# Recognition of a DUF6883 domain by a nanobody

The surface covered by this nanobody consists of one face of a helix, the acidic loop leading into it, and an adjacent strand with its neighbouring loops. It belongs to a DUF6883 domain-containing protein from Methylobacterium. All structures and binding effects described here, however plausible, are computed rather than measured.

Target sequence: MTDGFVAVTWVVEHAKITRYLLDLSHKEGGSKAKYLLALGFTPDDPETLASALVRHALAHMPGRHVDPPIGLRRVIFEGETETPDGRSLSICAVWELTTLTEIRLITVVPLTK

Starting nanobody: QVQLVESGGGLVQAGDSLRLSCAASGRTSSVYAMGWFRQAPGKERERVASILIGVKFADYADSVKGRFTISRDNAKRTLYLQMNTLKPEDTAVYYCAAKDDSYRTYWGQGTQVTVSS

Backbone model:
């Protein structure tokens, strides 16, 4: 079911992966890093987490669209996908539509279950 | 099931530039990432640079940032490494690598880059 969805370019910033999501010392991201590192993602191979986040988004289309009072529209994808070692990546991923055809990763929140 | 063929290696002088190419063939539709690695004699293989297919993302080793540029021609299914301001420390066998969505890594045969002082 893709009616109403525009084909987009996925943007994952390198610093989002290496200095936030996989950085145990980051003030806001340390617990996220603990979760993601435990699933086998590593800062030595940051493209694998970046790809997994896009695959997660595609698996949970069309996502939940939110128009904040200030800033750009966000698309939120919530659910599970398979990790490289066969475990489950269970997250809420928040993306921002930076243009009509471009979407950029903002953050990831592990789901407790 | 993915074949990778490197070319463009050779002997150059310090300060020179060189462009490596990697042609991909076979079941390339499942490839989500490509990159360059290098291995000097007596050293472990190290990542040089990588990109994602279909996603704006690139990663570079600190030792090559600002000097090397990874890129891909999607139509030709060819990965490039533009190597500028080469140093003797860049001497190594350079390998093209690809990862598929089953997380298997495919390697090329390698191409020798030698930088003389």
């Amino acid at each position: 079911m893709t009616d109403g969805f525009v084909a987009v370019t996925w943007v994952v910033e390198h610093a989002k992966i290496t200095r936030y999501l996989l950085d145990l010392s980051h003030k806001e991201g340390g617990s996220k890093a603990k979760y993601l590192l435990a699933l086998g993602f590593t800062p030595d191979d940051p493209e694998t987490l970046a790809s997994a986040l896009v695959r997660h988004a595609l698996a949970h289309m069309p996502g939940r669209h939110v128009d904040p009072p200030i800033g750009l529209r966000r698309v939120i994808f919530e659910g599970e996908t398979e990790t490289p070692d066969g475990r489950s990546l269970s997250i809420c991923a928040v993306w921002e539509l930076t243009t009509l055809t471009e979407i950029r990763l903002i953050t990831v929140v592990p789901l407790t279950k | 099931q993915v074949q990778l063929v490197e070319s463009g290696g050779g002997l150059v002088q310090a300060g020179d530039s060189l462009r490596l190419s990697c042609a991909a063939s076979g079941r390339t539709s499942s490839v989500y990432a490509m990159g360059w690695f290098r291995q000097a004699p007596g050293k472990e293989r190290e990542r040089v640079a990588s990109i994602l297919i279909g996603v704006k993302f690139a990663d570079y080793a600190d030792s090559v940032k600002g000097r090397f540029t990874i890129s891909r021609d999607n139509a030709k299914r060819t990965l490039y490494l533009q190597m500028n301001t080469l140093k003797p420390e860049d001497t190594a066998v350079y390998y093209c690598a690809a990862k598929d969505d089953s997380y298997r890594t495919y390697w090329g045969q390698g191409t020798q880059v030698t930088v003389s002082s």

Residues are numbered sequentially along each chain, without an antibody numbering scheme. Each trial makes its replacements in the incumbent, the best design up to that point.

## 1. K56R and D101N

The binder's Lys56, in CDR2, pairs its backbone with target Trp10 and Val12, rests against Thr9 and Val11, and forms a salt bridge with Glu102. Asp101, in CDR3, has no consistent partner. After K56R and D101N, the binder is predicted to gain affinity over the incumbent.

Arg56 keeps the lysine's contacts, while Asn101 adds a hydrogen bond to target Arg55. That bond may help, but the two effects cannot be separated. Both replacements are carried forward.

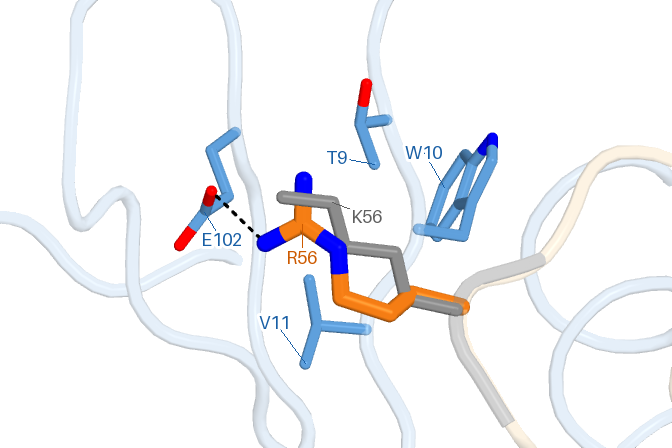
K56R beside target Thr9, Trp10, Val11 and Glu102, with the old side chain gray, the new one orange and target residues blue. Here and below, any dashes link polar atoms that lie close in one sampled model; a bond that most other predictions lack is treated as absent in the text.

## 2. S50F

The binder's Ser50, in CDR2, hydrogen-bonds to Glu47 on the target helix. S50F likely disfavors complex formation, and by a large predicted margin.

No reliable binding arrangement emerges. Phenylalanine lacks the hydroxyl and probably crowds the carboxylate with its ring. Ser50 stays.

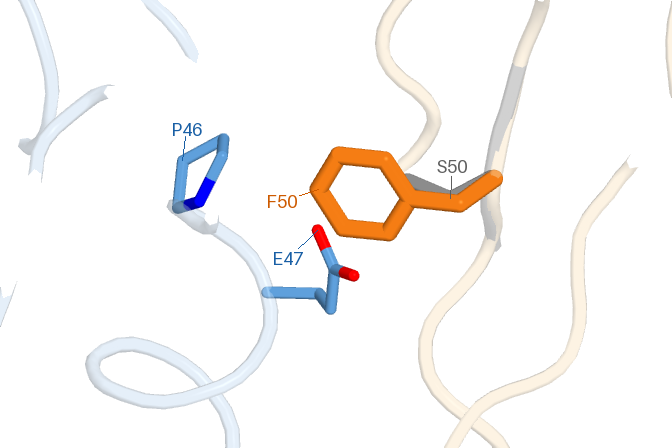
S50F laid onto the earlier pose, beside target Pro46 and Glu47.

## 3. G54N

The binder's Gly54, in CDR2, only grazes target Trp10. Here G54N raises predicted binding.

Asparagine makes the same marginal contact, so the contacts do not explain the gain. Asn54 joins the incumbent.

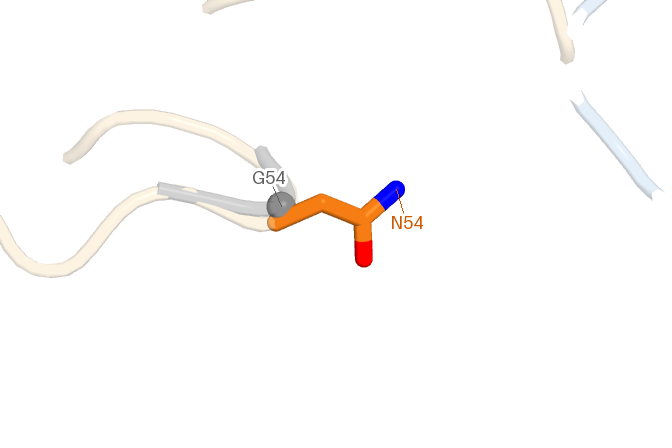
G54N, with no target residue close enough to be drawn.

## 4. F57H

The binder's Phe57, in CDR2, lies between the target's loop and helix, against Val12, His14, Pro46, Glu47 and Ala50. Engineered into the incumbent, F57H is expected to loosen binding greatly.

The variant cannot be placed on the target with confidence. Histidine is aromatic but smaller and more polar, and probably fills this largely nonpolar site poorly. Phe57 remains.

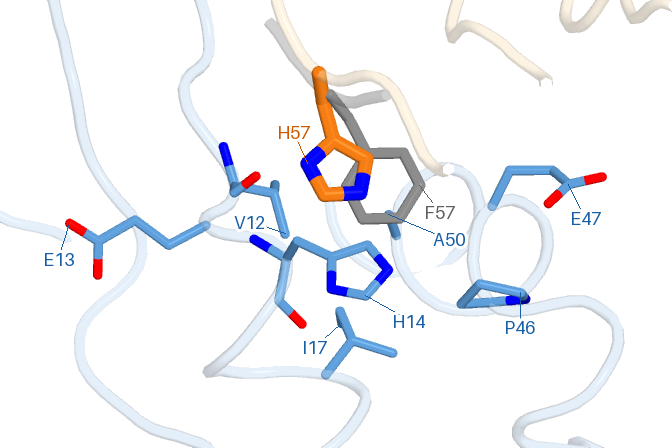
F57H laid onto the earlier pose, among target Val12, His14, Ile17, Pro46, Glu47 and Ala50.

## 5. N101F

The binder's Asn101 now rests against target Arg55 and hydrogen-bonds to it through both side chain and backbone. Modelling of N101F places it about level with the incumbent.

Phe101 loses the hydrogen bonds but still lies against Arg55. An aromatic face can suit arginine, so one interaction may offset the other. Asn101 is retained.

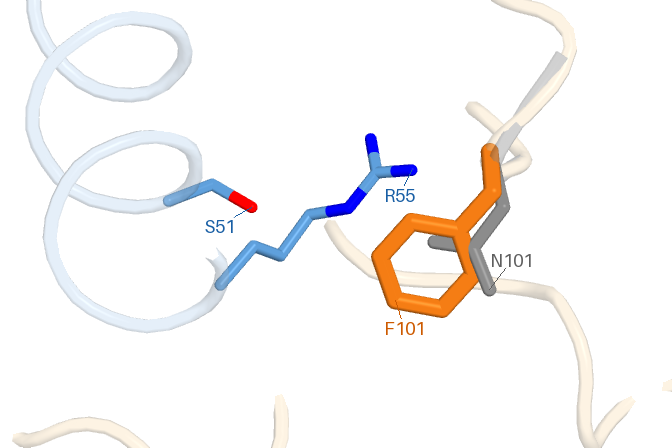
N101F beside target Ser51 and Arg55.

## 6. K99L

The binder's Lys99, in CDR3, forms salt bridges with target Asp45 and Glu47 and a hydrogen bond with Thr48. After K99L, the binder is expected to show a large loss in affinity.

No dependable complex is found. Leucine can neither balance the acidic patch nor donate a side-chain hydrogen bond, which probably accounts for the loss. Lys99 stays.

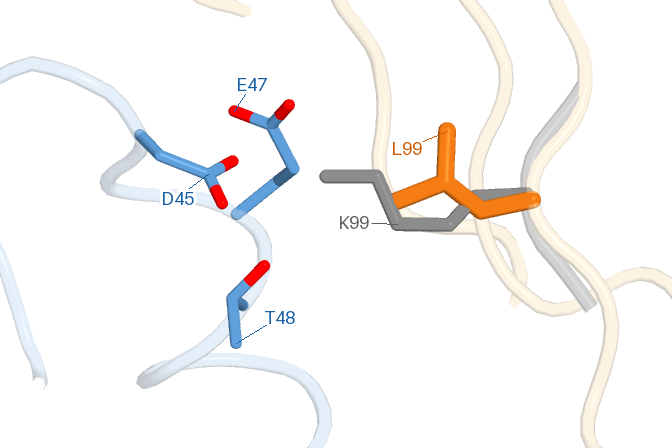
K99L laid onto the earlier pose, beside target Asp45, Glu47 and Thr48.

## 7. R56K and A58L

The binder's Arg56 pairs with the backbone of target Trp10 and Val12, touches Val11 and bridges to Glu102. Ala58, also in CDR2, just brushes target His14. Together, R56K and A58L likely disfavor complex formation.

Lys56 preserves the arginine's contacts, Leu58 remains peripheral, and the binder's Phe57 gains contact with target Glu13. Nothing here explains the predicted loss. A preference for arginine would agree with trial 1, but neither trial isolates it. Both replacements are dropped.

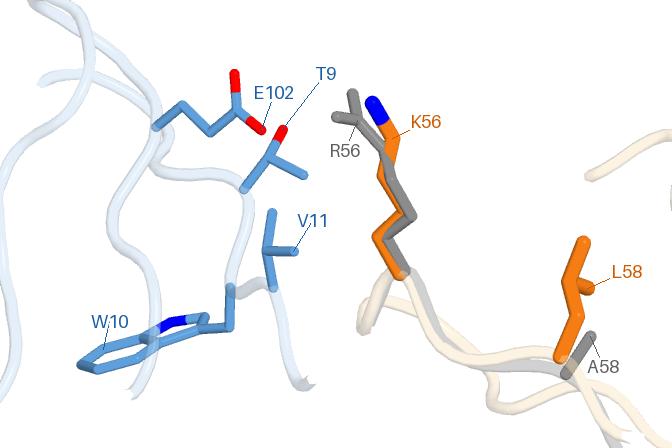
The R56K and A58L variant, with target Thr9, Trp10, Val11 and Glu102.

## 8. L52E

The binder's Leu52, in CDR2, sits against Glu47, Ala50 and Ser51 of the target helix. Here L52E sharply lowers predicted binding.

The variant has no convincing pose. Glutamate reaches farther than leucine and would bring a negative charge close to target Glu47, so crowding and repulsion are both plausible. The incumbent stands.

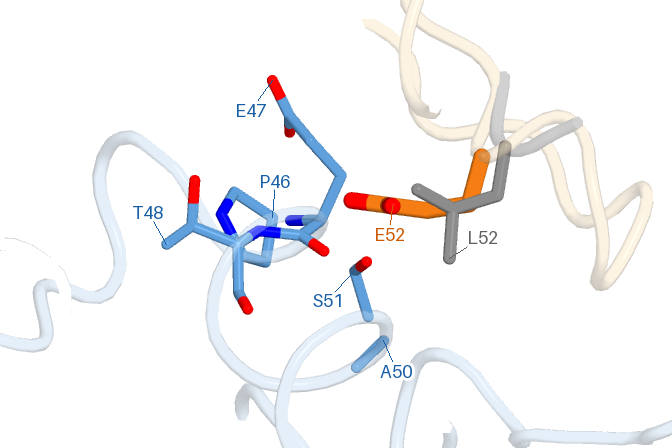
L52E laid onto the earlier pose, beside target Pro46, Glu47, Thr48, Ala50 and Ser51.

## 9. F57R

The binder's Phe57 is surrounded by target Val12, His14, Pro46, Glu47 and Ala50. Introduced into the incumbent, F57R is predicted to loosen binding severely.

No trustworthy arrangement results. Although target Glu47 is near, arginine would probably bury its charge among nonpolar groups. As with histidine, the site appears to prefer a hydrophobic ring, and Phe57 is kept.

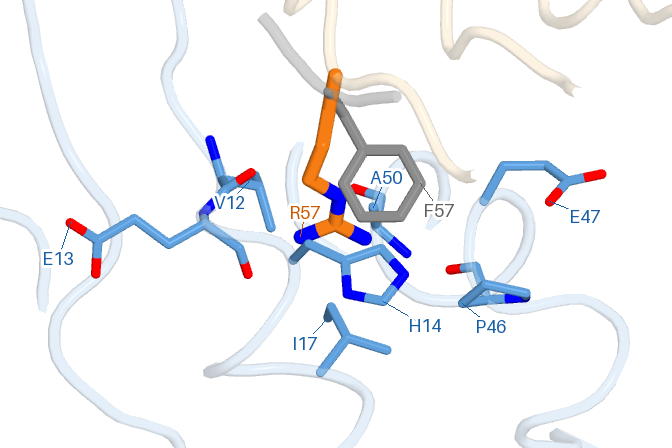
F57R laid onto the earlier pose, among target Val12, His14, Ile17, Pro46, Glu47 and Ala50.

## 10. A33G and L52R

The binder's Ala33, in CDR1, lies at the fringe of target Glu47, while Leu52 contacts Glu47, Ala50 and Ser51. Computation places A33G with L52R far below the incumbent.

The complex becomes too uncertain to read. Arginine may be too long for the space against the helix, and glycine may make CDR1 more flexible, but neither can be blamed alone. Both are discarded.

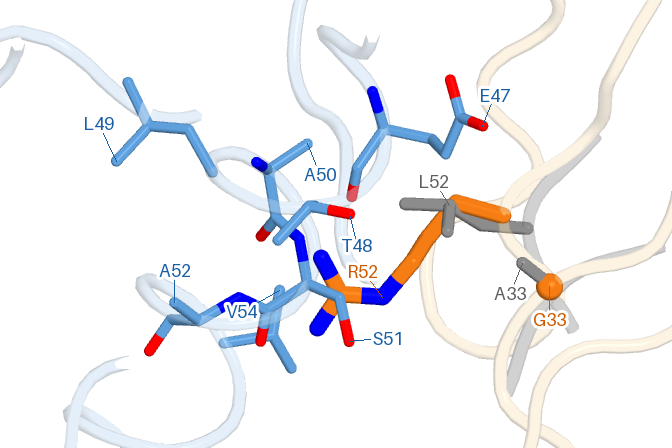
L52R and A33G laid onto the earlier pose, with target Glu47, Ala50, Ser51 and Val54.

## 11. S50F and F57G

The binder's Ser50 hydrogen-bonds to target Glu47, and Phe57 occupies the neighbouring site between Val12, Pro46 and Ala50. After S50F and F57G, the binder is predicted to lose much affinity relative to the incumbent.

No credible pose is obtained. S50F was already damaging alone, and removing the ring at 57 apparently offers no rescue. Neither replacement is kept.

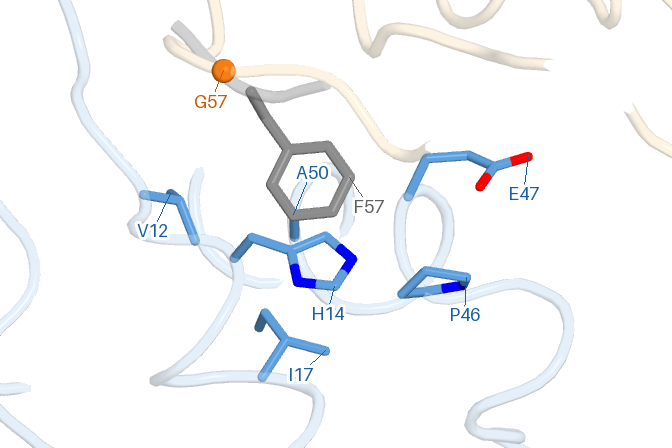
F57G laid onto the earlier pose, among target Val12, His14, Ile17, Pro46, Glu47 and Ala50.

## 12. R56L and Y103G

The binder's Arg56 runs along the target strand and bridges to Glu102. Tyr103, in CDR3, hydrogen-bonds to target Arg55 and rests on Pro84. R56L with Y103G likely disfavors complex formation strongly.

The model settles on no clear binding mode. Leucine cannot form the salt bridge, and glycine removes both ring and hydroxyl, so either could be responsible. The incumbent is unchanged.

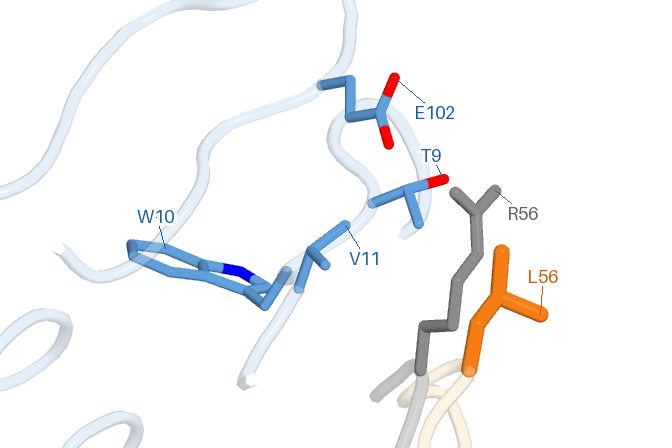
R56L laid onto the earlier pose, beside target Thr9, Trp10, Val11 and Glu102.

## 13. T105R

The binder's Thr105, in CDR3, makes no persistent contact with the target. Here T105R raises the computed binding.

Arg105 just reaches target Asp45, and the binder's Lys99 gains packing against Glu47. Extra positive charge near the acidic patch plausibly helps even without close pairing. Arg105 is carried forward.

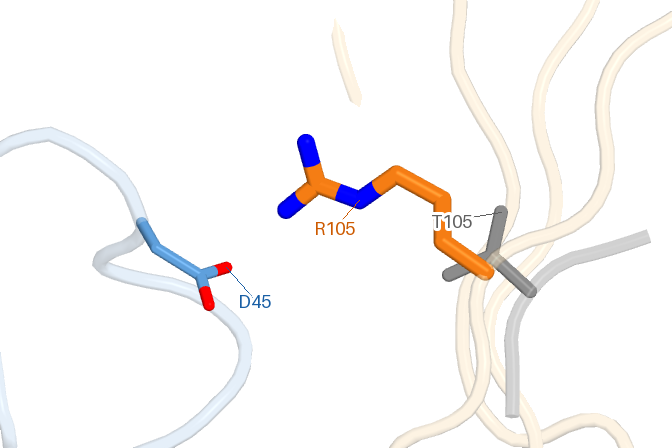
T105R beside target Asp45.

## 14. L52Q and Y103N

The binder's Leu52 lies against target Glu47, Ala50 and Ser51. Tyr103 rests on target Thr48 and Pro84 and hydrogen-bonds to Arg55. Engineered into the incumbent, L52Q and Y103N are expected to loosen binding greatly.

No pose can be assigned with confidence. Glutamine may reach too far at 52, or asparagine may fail to replace the tyrosine's broad surface. The causes cannot be separated, and both replacements are set aside.

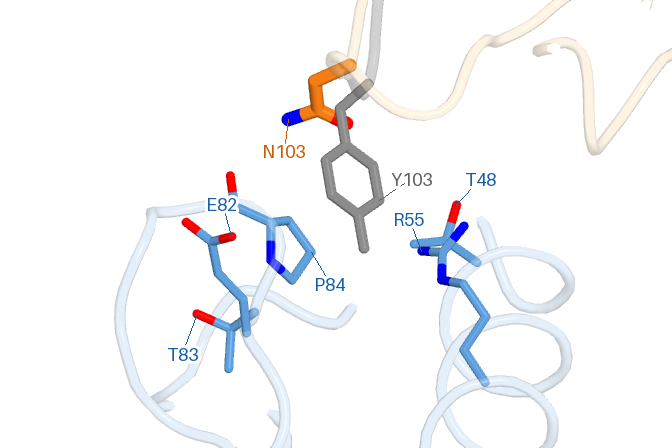
Y103N laid onto the earlier pose, beside target Thr48, Arg55, Glu82, Thr83 and Pro84.

## 15. L52N

The binder's Leu52 meets target Glu47, Ala50 and Ser51 through packing alone. Modelling of L52N places it far above the incumbent.

Asn52 stays against target Glu47 and hydrogen-bonds to its backbone. The binder's Ala33 and Ser50 now also press on Glu47, and Val55 reaches target Val11. The binder's Asp59 no longer lies close to the like charge of Glu47, although framework Arg47 loses a salt bridge to target Asp45.

Asparagine has roughly leucine's reach but a polar tip, whereas glutamate, glutamine and arginine are all longer. A short, neutral donor probably lets the binder seat more closely on the helix. Asn52 enters the incumbent.

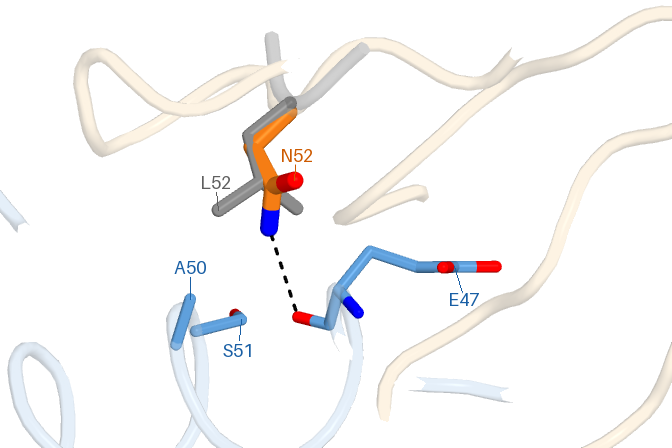
L52N beside target Glu47, Ala50 and Ser51.

## 16. Y32D and D59L

The binder's Tyr32, in CDR1, hydrogen-bonds to target Thr48 and lies against it and Ser51. Asp59, in CDR2, hydrogen-bonds to target His14 and touches it and Pro46. After Y32D and D59L, the binder is expected to lose affinity.

Asp32 gives up Thr48 but bridges to target Arg55 and bonds through its backbone to Ser51. Leu59 keeps the packing without the hydrogen bond. The binder's Arg47 regains target Asp45 and Asn54 reaches Ser51, yet Ala33 and Ser50 lose their hold on Glu47. The new salt bridges apparently do not repay these losses, and neither replacement is kept.

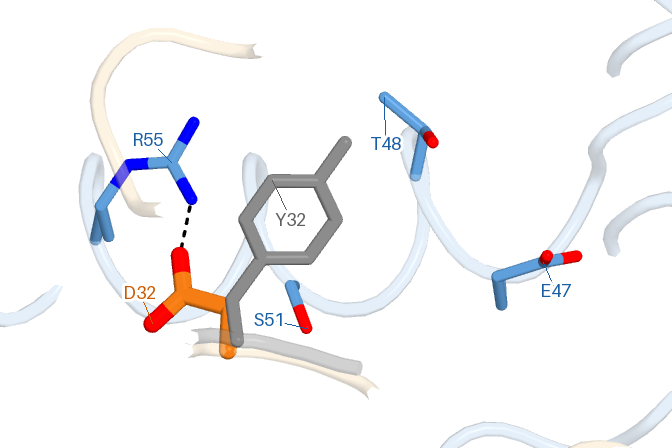
Y32D beside target Glu47, Thr48, Ser51 and Arg55.

## 17. A33L

The binder's Ala33 sets its methyl group against target Glu47. A33L likely disfavors complex formation to a large degree.

No reliable complex is modelled. As at binder position 50, added bulk probably crowds the space that receives Glu47. Ala33 stays.

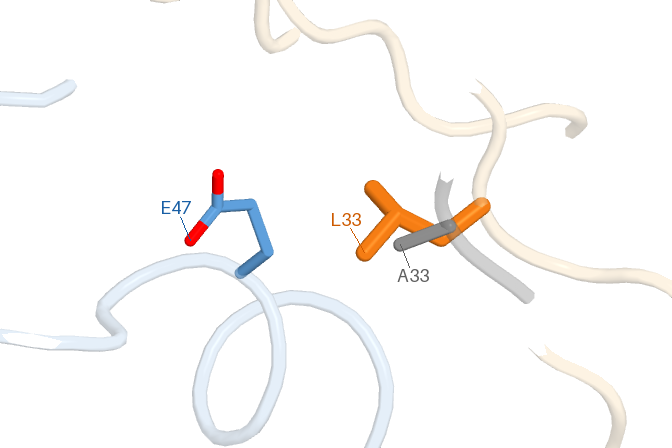
A33L laid onto the earlier pose, beside target Glu47.

## 18. Y32W and A58Q

The binder's Tyr32 contacts target Thr48 and Ser51, with a hydrogen bond to the former, while Ala58 skims His14. Here Y32W and A58Q together raise predicted binding.

Trp32 leaves Thr48 and spreads across target Ser51, Ala52 and Arg55, while Gln58 stays marginal. The binder's Asn54 gains a hydrogen bond to the backbone of target Ser51, and Phe57 reaches Glu13. In exchange, Lys99 loses target Glu47 and Asn101 loses its side-chain bond to Arg55. The indole's broader coverage is a plausible cause, though it is not tested alone. Both replacements are carried forward.

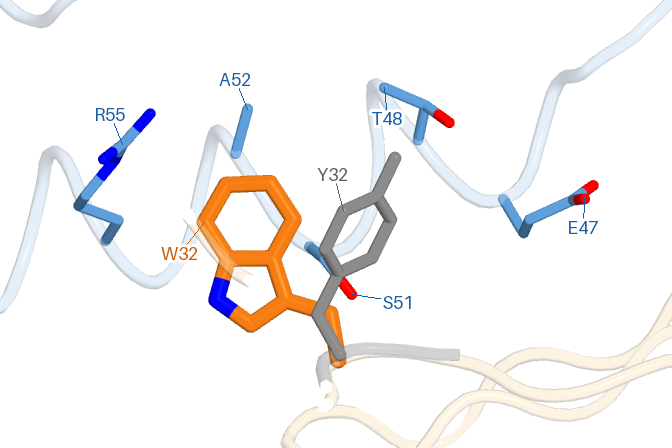
Y32W beside target Glu47, Thr48, Ser51, Ala52 and Arg55.

## What the target asks of a binder

The best design carries Y32W, L52N, G54N, K56R, A58Q, D101N and T105R. Its modelled interface is confident, and it is predicted to bind far better than the starting nanobody.

Final nanobody: QVQLVESGGGLVQAGDSLRLSCAASGRTSSVWAMGWFRQAPGKERERVASININVRFQDYADSVKGRFTISRDNAKRTLYLQMNTLKPEDTAVYYCAAKDNSYRRYWGQGTQVTVSS

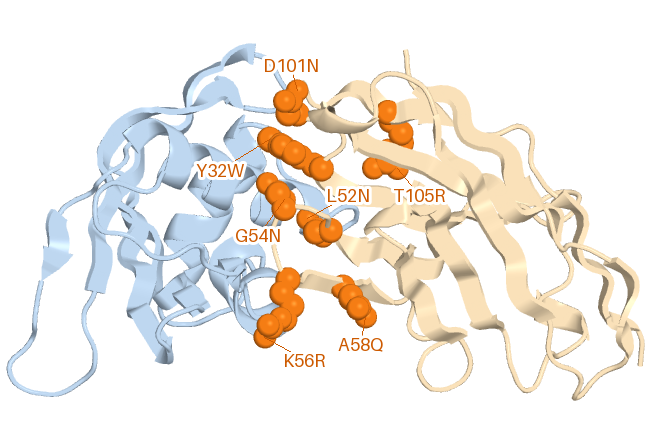
The final complex, with the target pale blue, the binder pale orange and side chains that differ from the start as orange spheres.

Around target Glu47, the predictions favor a close fit of small side chains: alanine at binder position 33, serine at 50 and asparagine at 52. Positive charges complement the acidic patch, with the binder's Arg47, Lys99 and Arg105 all bridging to target Asp45 in the final model.

Between the target's loop and helix, they favor phenylalanine at binder position 57. Beside it, Arg56 pairs with the strand backbone and bridges to target Glu102. Farther along the helix, the favored design sets aromatic rings at 32 and 103 and an asparagine at 54 that bonds to target Ser51, although the evidence for the rings comes only from paired replacements. Position 101 accepts either an amide or a ring against target Arg55.

The predictions argue against bulk at binder positions 33 and 50, long or charged side chains at 52, polar substitutes at 57, and loss of the positive charge at 99.